# Designing a nanobody against excisionase

The target is excisionase from Actinomycetes: MAHALPPLATAAEVSAYLRTPLETLKYWRARRRGPAWVKVGAAVRYRREDVEQYLAANTQQPRSPQQSRRRNRAA

The starting nanobody, numbered sequentially rather than by an antibody scheme: QVQLQESGGGLVQAGGSLRLSCAASGSISSIDVMGWYRQAPGKQREFVAISLSWFERYAGSVKGRFTISRDNAKNTVYLQMNSLEPEDTAVYYCNVRSDDSSYWGQGTQVTVSA

The predicted pose of the binder on its target:
Amino acid sequence: MAHALPPLATAAEVSAYLRTPLETLKYWRARRRGPAWVKVGAAVRYRREDVEQYLAANTQQPRSPQQSRRRNRAA
Amino acid sequence: QVQLQESGGGLVQAGGSLRLSCAASGSISSIDVMGWYRQAPGKQREFVAISLSWFERYAGSVKGRFTISRDNAKNTVYLQMNSLEPEDTAVYYCNVRSDDSSYWGQGTQVTVSA
């Protein structure tokens, strides 16, 4: 990926990057969900690695029929 | 507070071109993101194009035909729309994001006739 967030991104930049409304990011922060964020003075900022960690943690692996059956058999 | 004014809409034949402009004014510390969205009658507003300082992104349906650009000295974002199709008919809205705030323009009508 040639296009990465700056090392310390604003909420506006993250909202564009994730294709997620600013109000959703604000809601997630209030509920302590979504990418980790920091305060720089009064300003909210997101570290690039924390946004990428959020994406990694929420990556859904496509399931093959064999993988799905294997997980279900353990029941 | 930020005020946005879109212009450049109108009626054009399929295959034609239009250039939209959106000028931002008011108390702006910095503009992080500028973009264009559109809403056709009876549909929800949809993403068209977005510009960050290092990256631009387009909706698949407009990629290769539309080009977003910005003039930071004028706080203005543009949308060059080429090879227009009737399905591009919509009200086009400018969006500007600065920090935790998002601002929308009033919209400009684009109508593409067959």

All structures and binding outcomes here are computed predictions, and none has been measured.

## R57K

Problem: Binder R57, in CDR2, hydrogen-bonds to the backbone of target A16 and rests against target R19 despite their like charges. Would R57K lose grip on the target?

Solution: Yes, its predicted grip loosens, and the start remains the running best. No reliable pose emerges. Lysine keeps the charge, so arginine's reach or flat guanidinium group probably matters.

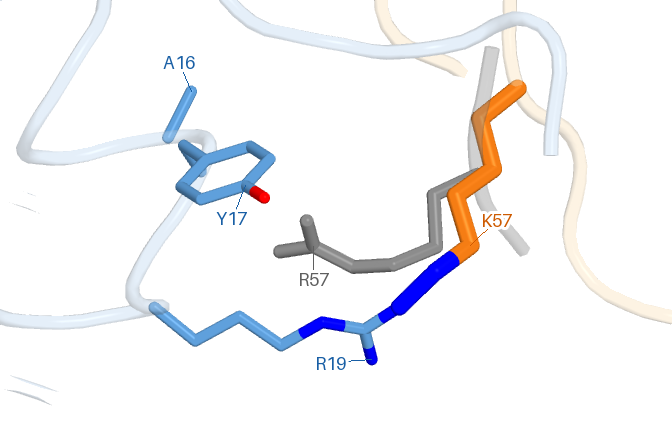
R57K beside target A16, Y17 and R19, with the old side chain gray, the new one orange and target residues blue. Throughout, dashed lines are the polar contacts of just the one model drawn; a bond that most other predictions lack is treated as absent in the text.

## D32I/F55Y/R57Q

Problem: Binder D32, in CDR1, hydrogen-bonds to target T10 and touches A12 and E13. Binder F55 meets target H3, and R57 bonds to target A16. How does D32I/F55Y/R57Q compare with the running best?

Solution: Its predicted affinity falls short. The pose is uncertain and blame cannot be assigned, though isoleucine cannot supply aspartate's side-chain hydrogen bond.

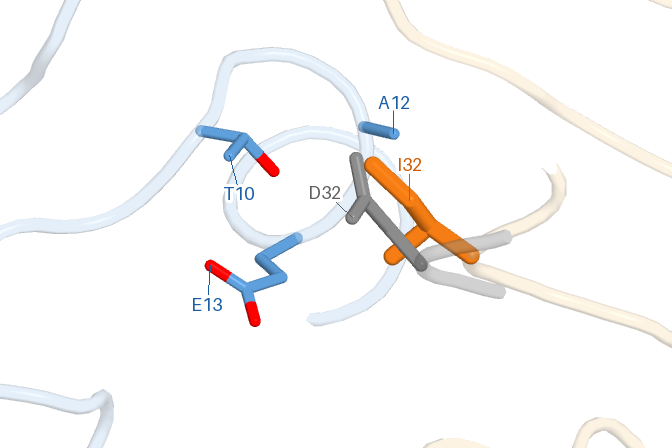
D32I beside target T10, A12 and E13.

## D32E

Problem: While bonding to target T10, binder D32 sits close to the like charge of target E13. Is D32E going to bind worse?

Solution: No, it is predicted to bind far better and becomes the running best. E32 lies against target T10 and E13 without the hydrogen bond, and binder W54 gains contact with target Y17. The longer side chain may ease the charge repulsion.

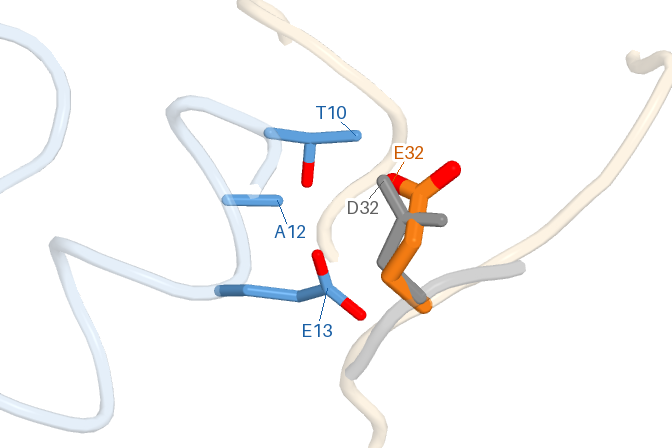
D32E beside target T10, A12 and E13.

## L52H/R97Y/D100Y

Problem: Binder L52 covers target E13 and A16. In CDR3, R97 touches target A12 and hydrogen-bonds to S15, while D100 engages target K26 and salt-bridges to R29. Does L52H/R97Y/D100Y make a better or worse binder?

Solution: A far worse one, by prediction, with no dependable pose. Losing the salt bridge and accommodating three rings could both contribute.

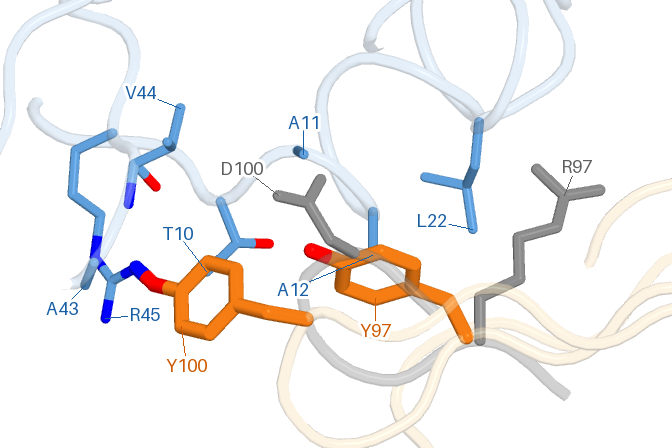
R97Y and D100Y with target T10, A11, A12, L22, A43, V44 and R45.

## L52F/S98F/S102T

Problem: Binder L52 contacts target E13 and A16, while binder S98 and S102 graze target A12 and L22, respectively. Would L52F/S98F/S102T lose grip?

Solution: Yes, its modelled grip loosens greatly. The binder cannot be placed reliably, perhaps because the phenylalanines need more room than the interface offers.

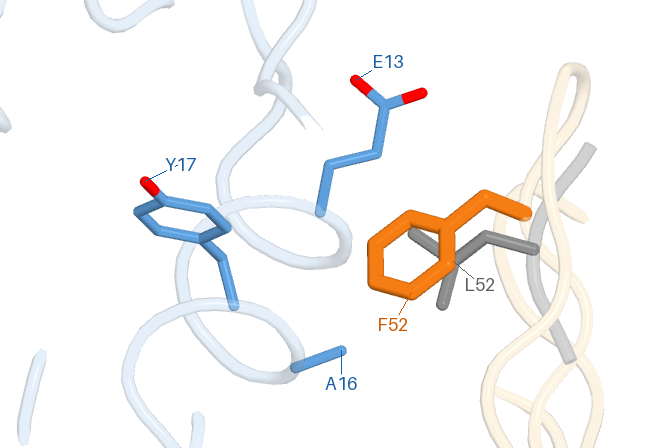
L52F beside target E13, A16 and Y17.

## E32G/I50A/R57G

Problem: Binder E32 touches target T10 and E13, while binder I50 and R57 both meet target A16. How does E32G/I50A/R57G compare with the running best?

Solution: It falls far short in predicted affinity, and its pose is unresolved. Trimming all three side chains probably removes too much contact surface, and glycines may loosen the backbone.

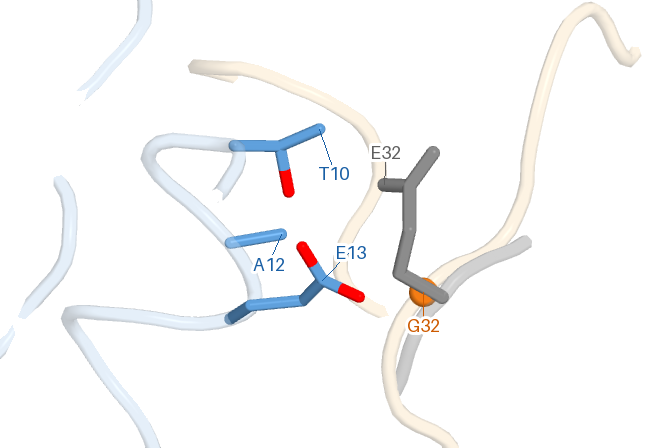
E32G, laid onto the earlier design's pose, with target T10, A12 and E13.

## E56T/D99E/S101D

Problem: Binder E56 has no steady target contact, and S101 brushes target L22. Binder D99 makes a backbone-to-backbone hydrogen bond with target A12 and a salt bridge with R45. Is E56T/D99E/S101D going to bind worse?

Solution: No, it is predicted to bind better, and all three replacements carry forward. E99 keeps both interactions, T56 remains uninvolved, D101 grazes target L22 and K26, and binder E32 gains contact with target A12. A longer acid at 99 or negative charge near target K26 may help, but neither is tested alone.

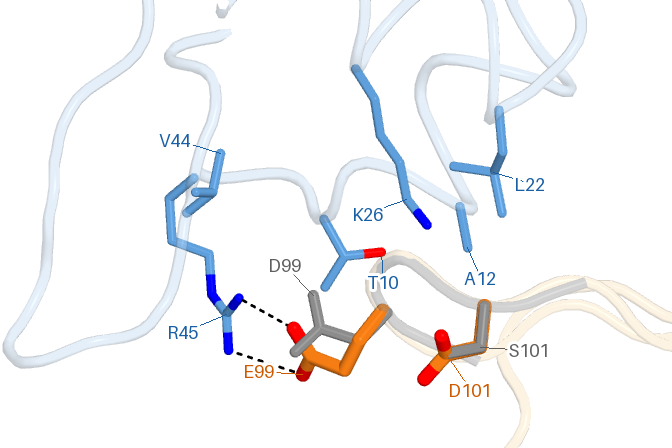
D99E and S101D with target T10, A12, L22, K26, V44 and R45.

## E99H

Problem: Binder E99 bonds to the backbone of target A12 and pairs with target R45. Does E99H make a better or worse binder?

Solution: A worse binder, as modelled. H99 keeps the backbone bond but loses the salt bridge, suggesting that the negative charge matters. A hydrogen bond that binder W54 makes to target E13 in the running best also disappears.

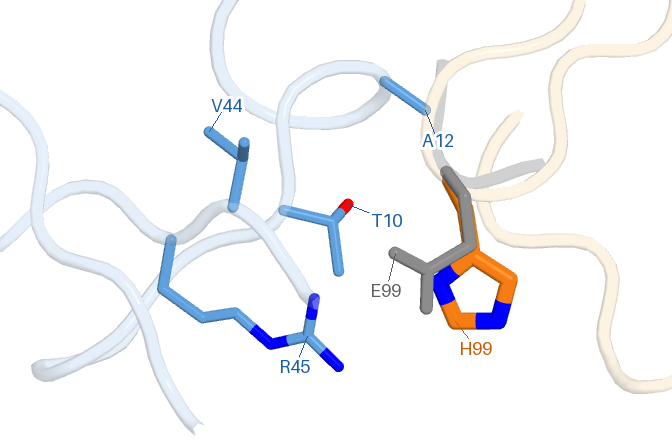
E99H beside target T10, A12, V44 and R45.

## R97H

Problem: Binder R97 lies against target A12 and hydrogen-bonds to S15. Would R97H lose grip?

Solution: Yes, the predicted grip loosens sharply, leaving no trustworthy pose. Histidine is shorter and mostly neutral, so it probably cannot reproduce arginine's reach to target S15.

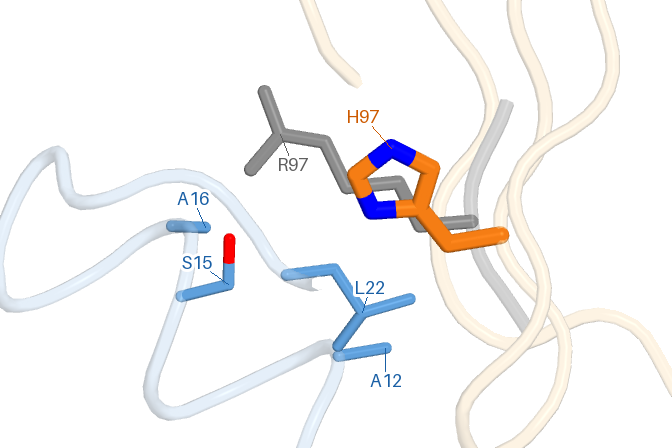
R97H beside target A12, S15, A16 and L22.

## I50F/F55E/R97K

Problem: Binder I50 touches target A16, F55 now only skims target H3 and A16, and R97 bonds to target S15. How does I50F/F55E/R97K compare with the running best?

Solution: Its computed affinity falls far short. F50 still meets target A16, E55 grazes target A2 and H3, and K97 touches target A12 and S15 without the hydrogen bond. Binder W54 presses against target E13 but loses its bond to it and its contact with Y17. The missing hydrogen bonds are plausible causes.

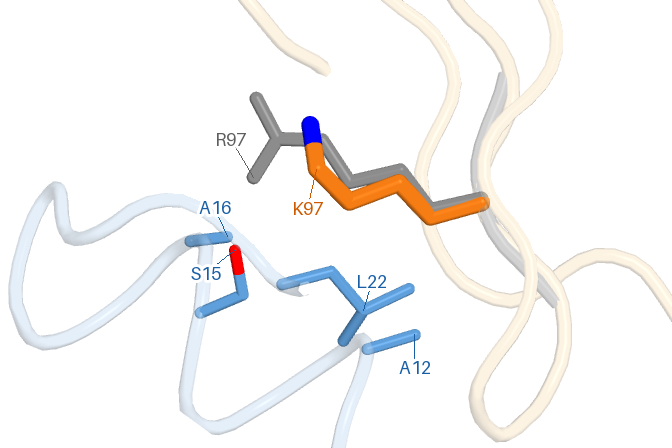
R97K beside target A12, S15, A16 and L22.

## F55I

Problem: Binder F55, in CDR2, makes only glancing contact with target H3 and A16. Is F55I going to bind worse?

Solution: Yes, predicted binding is worse. I55 sits more firmly against target H3, but binder W54 loses its hydrogen bond to target E13. Isoleucine branches close to the backbone and may nudge its neighbour out of position.

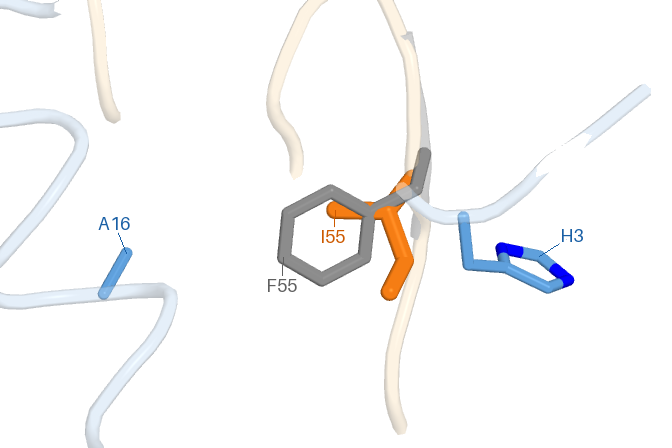
F55I beside target H3 and A16.

## W54R/R57Y/D100W

Problem: Binder W54 nestles against target H3 through P6 and Y17, and bonds to E13. Binder R57 bonds to target A16, and D100 engages target K26 and R29. Does W54R/R57Y/D100W make a better or worse binder?

Solution: A far worse one is predicted, with no clear pose. Giving up the tryptophan's broad packing and a salt bridge together is probably costly.

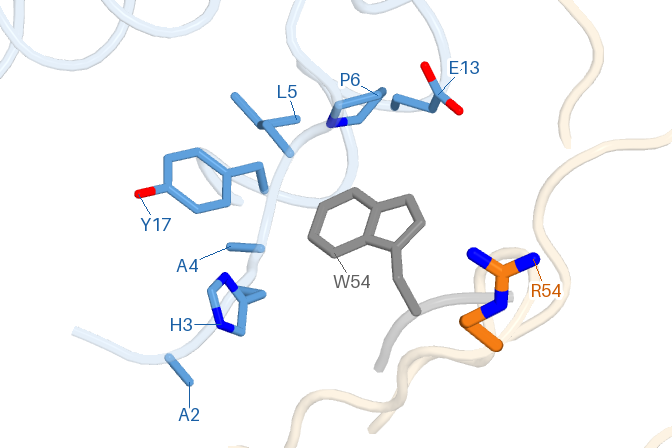
W54R with target A2, H3, A4, L5, P6, E13 and Y17.

## F55L

Problem: The ring of binder F55 only brushes target H3 and A16. Would F55L lose grip?

Solution: No, its predicted grip tightens, making it the running best. L55 lightly touches target A2, A16 and Y17, while binder W54 adds packing against target E13 and keeps its hydrogen bond. Leucine, smaller than phenylalanine and branched farther out than isoleucine, may let the tryptophan settle.

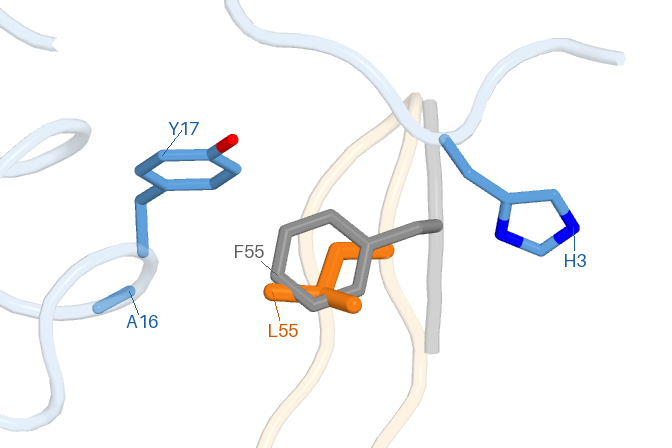
F55L beside target H3, A16 and Y17.

## E32D/T56K/E99D

Problem: Binder E32 now hydrogen-bonds to target T10 and touches A12 and E13. Binder T56 has no steady partner, and E99 holds target A12 and R45. How does E32D/T56K/E99D compare with the running best?

Solution: It falls far short in predicted affinity. D99 keeps both interactions and K56 stays uninvolved. D32 retains the bond to target T10, but neither it nor binder W54 packs against target E13. The earlier D32E result suggests that position 32 bears some of the blame.

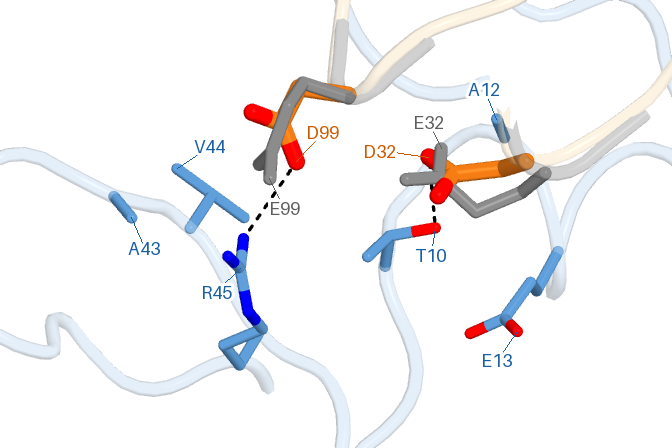
E99D and E32D with target T10, A12, E13, A43, V44 and R45.

## W54V/R57Q/E99V

Problem: Binder W54 spans target H3 through P6, E13 and Y17. Binder R57 bonds to target A16, and E99 pairs with target R45. Is W54V/R57Q/E99V going to bind worse?

Solution: Yes, far worse by prediction, and without a reliable pose. Valine offers neither a broad ring nor a charge, which likely hurts at both sites.

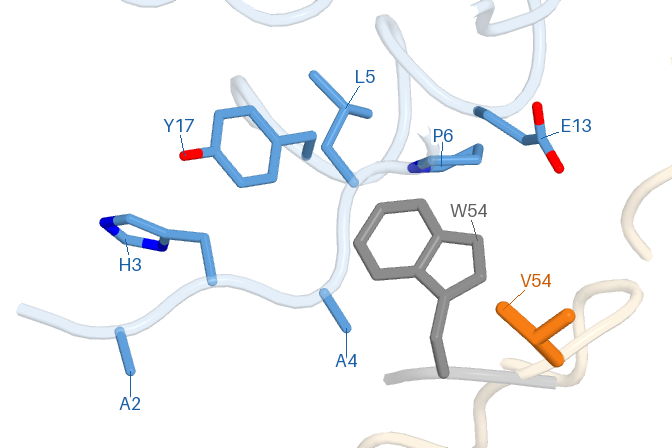
W54V with target A2, H3, A4, L5, P6, E13 and Y17.

## L52I

Problem: Binder L52, in CDR2, rests on target E13 and A16. Does L52I make a better or worse binder?

Solution: A far worse binder, as modelled. I52 keeps only target A16, and the hydrogen bonds from binder E32 to target T10 and binder W54 to target E13 vanish. The two side chains are isomers, so shape is the likely cause.

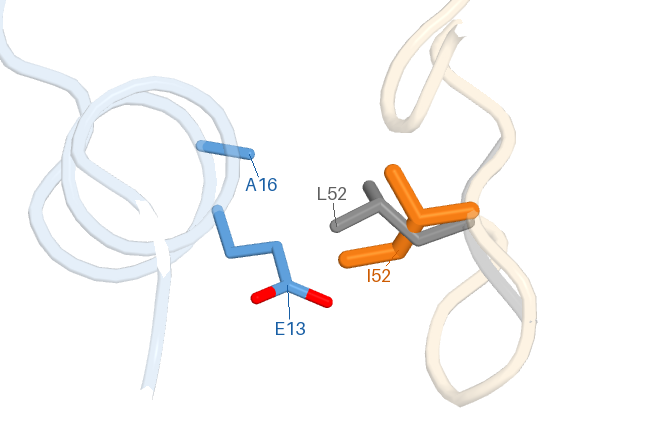
L52I beside target E13 and A16.

## E32D/L55V/D100W

Problem: Binder E32 bonds to target T10, L55 skims target A2, A16 and Y17, and D100 engages target K26 and R29. Would E32D/L55V/D100W lose grip?

Solution: Yes, its expected grip loosens greatly, and the pose is uncertain. The shorter acid, the branching beside binder W54 and the removal of a salt-bridging charge could each contribute.

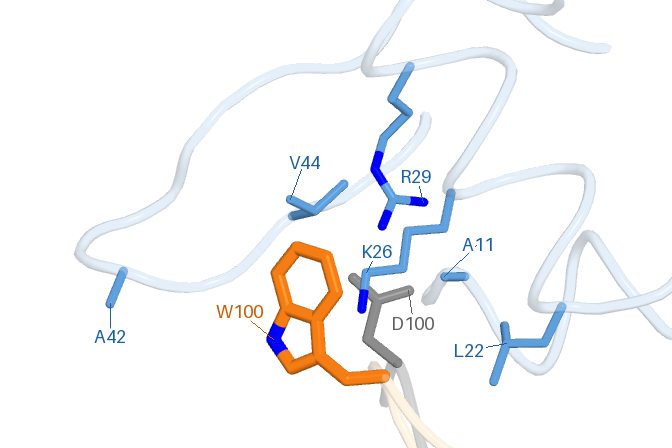
D100W with target A11, L22, K26, R29, A42 and V44.

## S98T

Problem: Binder S98, in CDR3, just grazes target A12. How does S98T compare with the running best?

Solution: Its predicted affinity falls far short, with no dependable pose. The contacts do not explain so large an effect from one added methyl group.

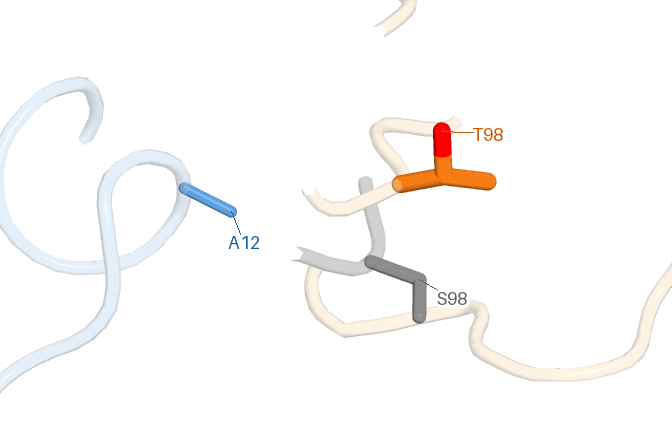
S98T beside target A12.

## What this target wants

The best design carries D32E/F55L/E56T/D99E/S101D and is predicted to bind far better than the start: QVQLQESGGGLVQAGGSLRLSCAASGSISSIEVMGWYRQAPGKQREFVAISLSWLTRYAGSVKGRFTISRDNAKNTVYLQMNSLEPEDTAVYYCNVRSEDDSYWGQGTQVTVSA

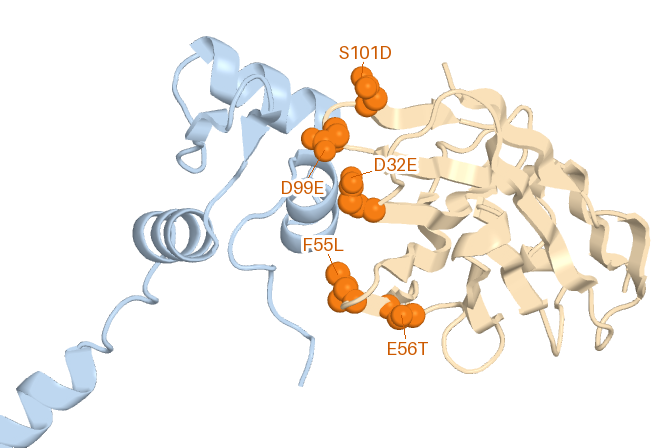
The final complex, with the target pale blue, the binder pale orange and side chains that differ from the start as orange spheres.

The predictions favor a binder fitted closely to the target helix running from A11 to Y17. Binder V33, I50 and L52 provide nonpolar cover for its alanines, with leucine strongly preferred over isoleucine at 52. Glutamate suits binder position 32 much better than aspartate. Binder W54 links the helix to the target's N-terminal loop, and leucine appears to be its best neighbour among those tried at 55.

Around this core, the predictions favor binder arginines at 57 and 97, hydrogen-bonding to target A16 and S15, and acids at 99 and 100, pairing with target R45 and R29. The case for binder W54 and D100 rests on contacts and combined replacements, since neither is changed alone.

The models argue against shortening those arginines, removing those acids, enlarging binder S98 or disturbing the bond between binder W54 and target E13. Even replacements that look conservative can be costly here.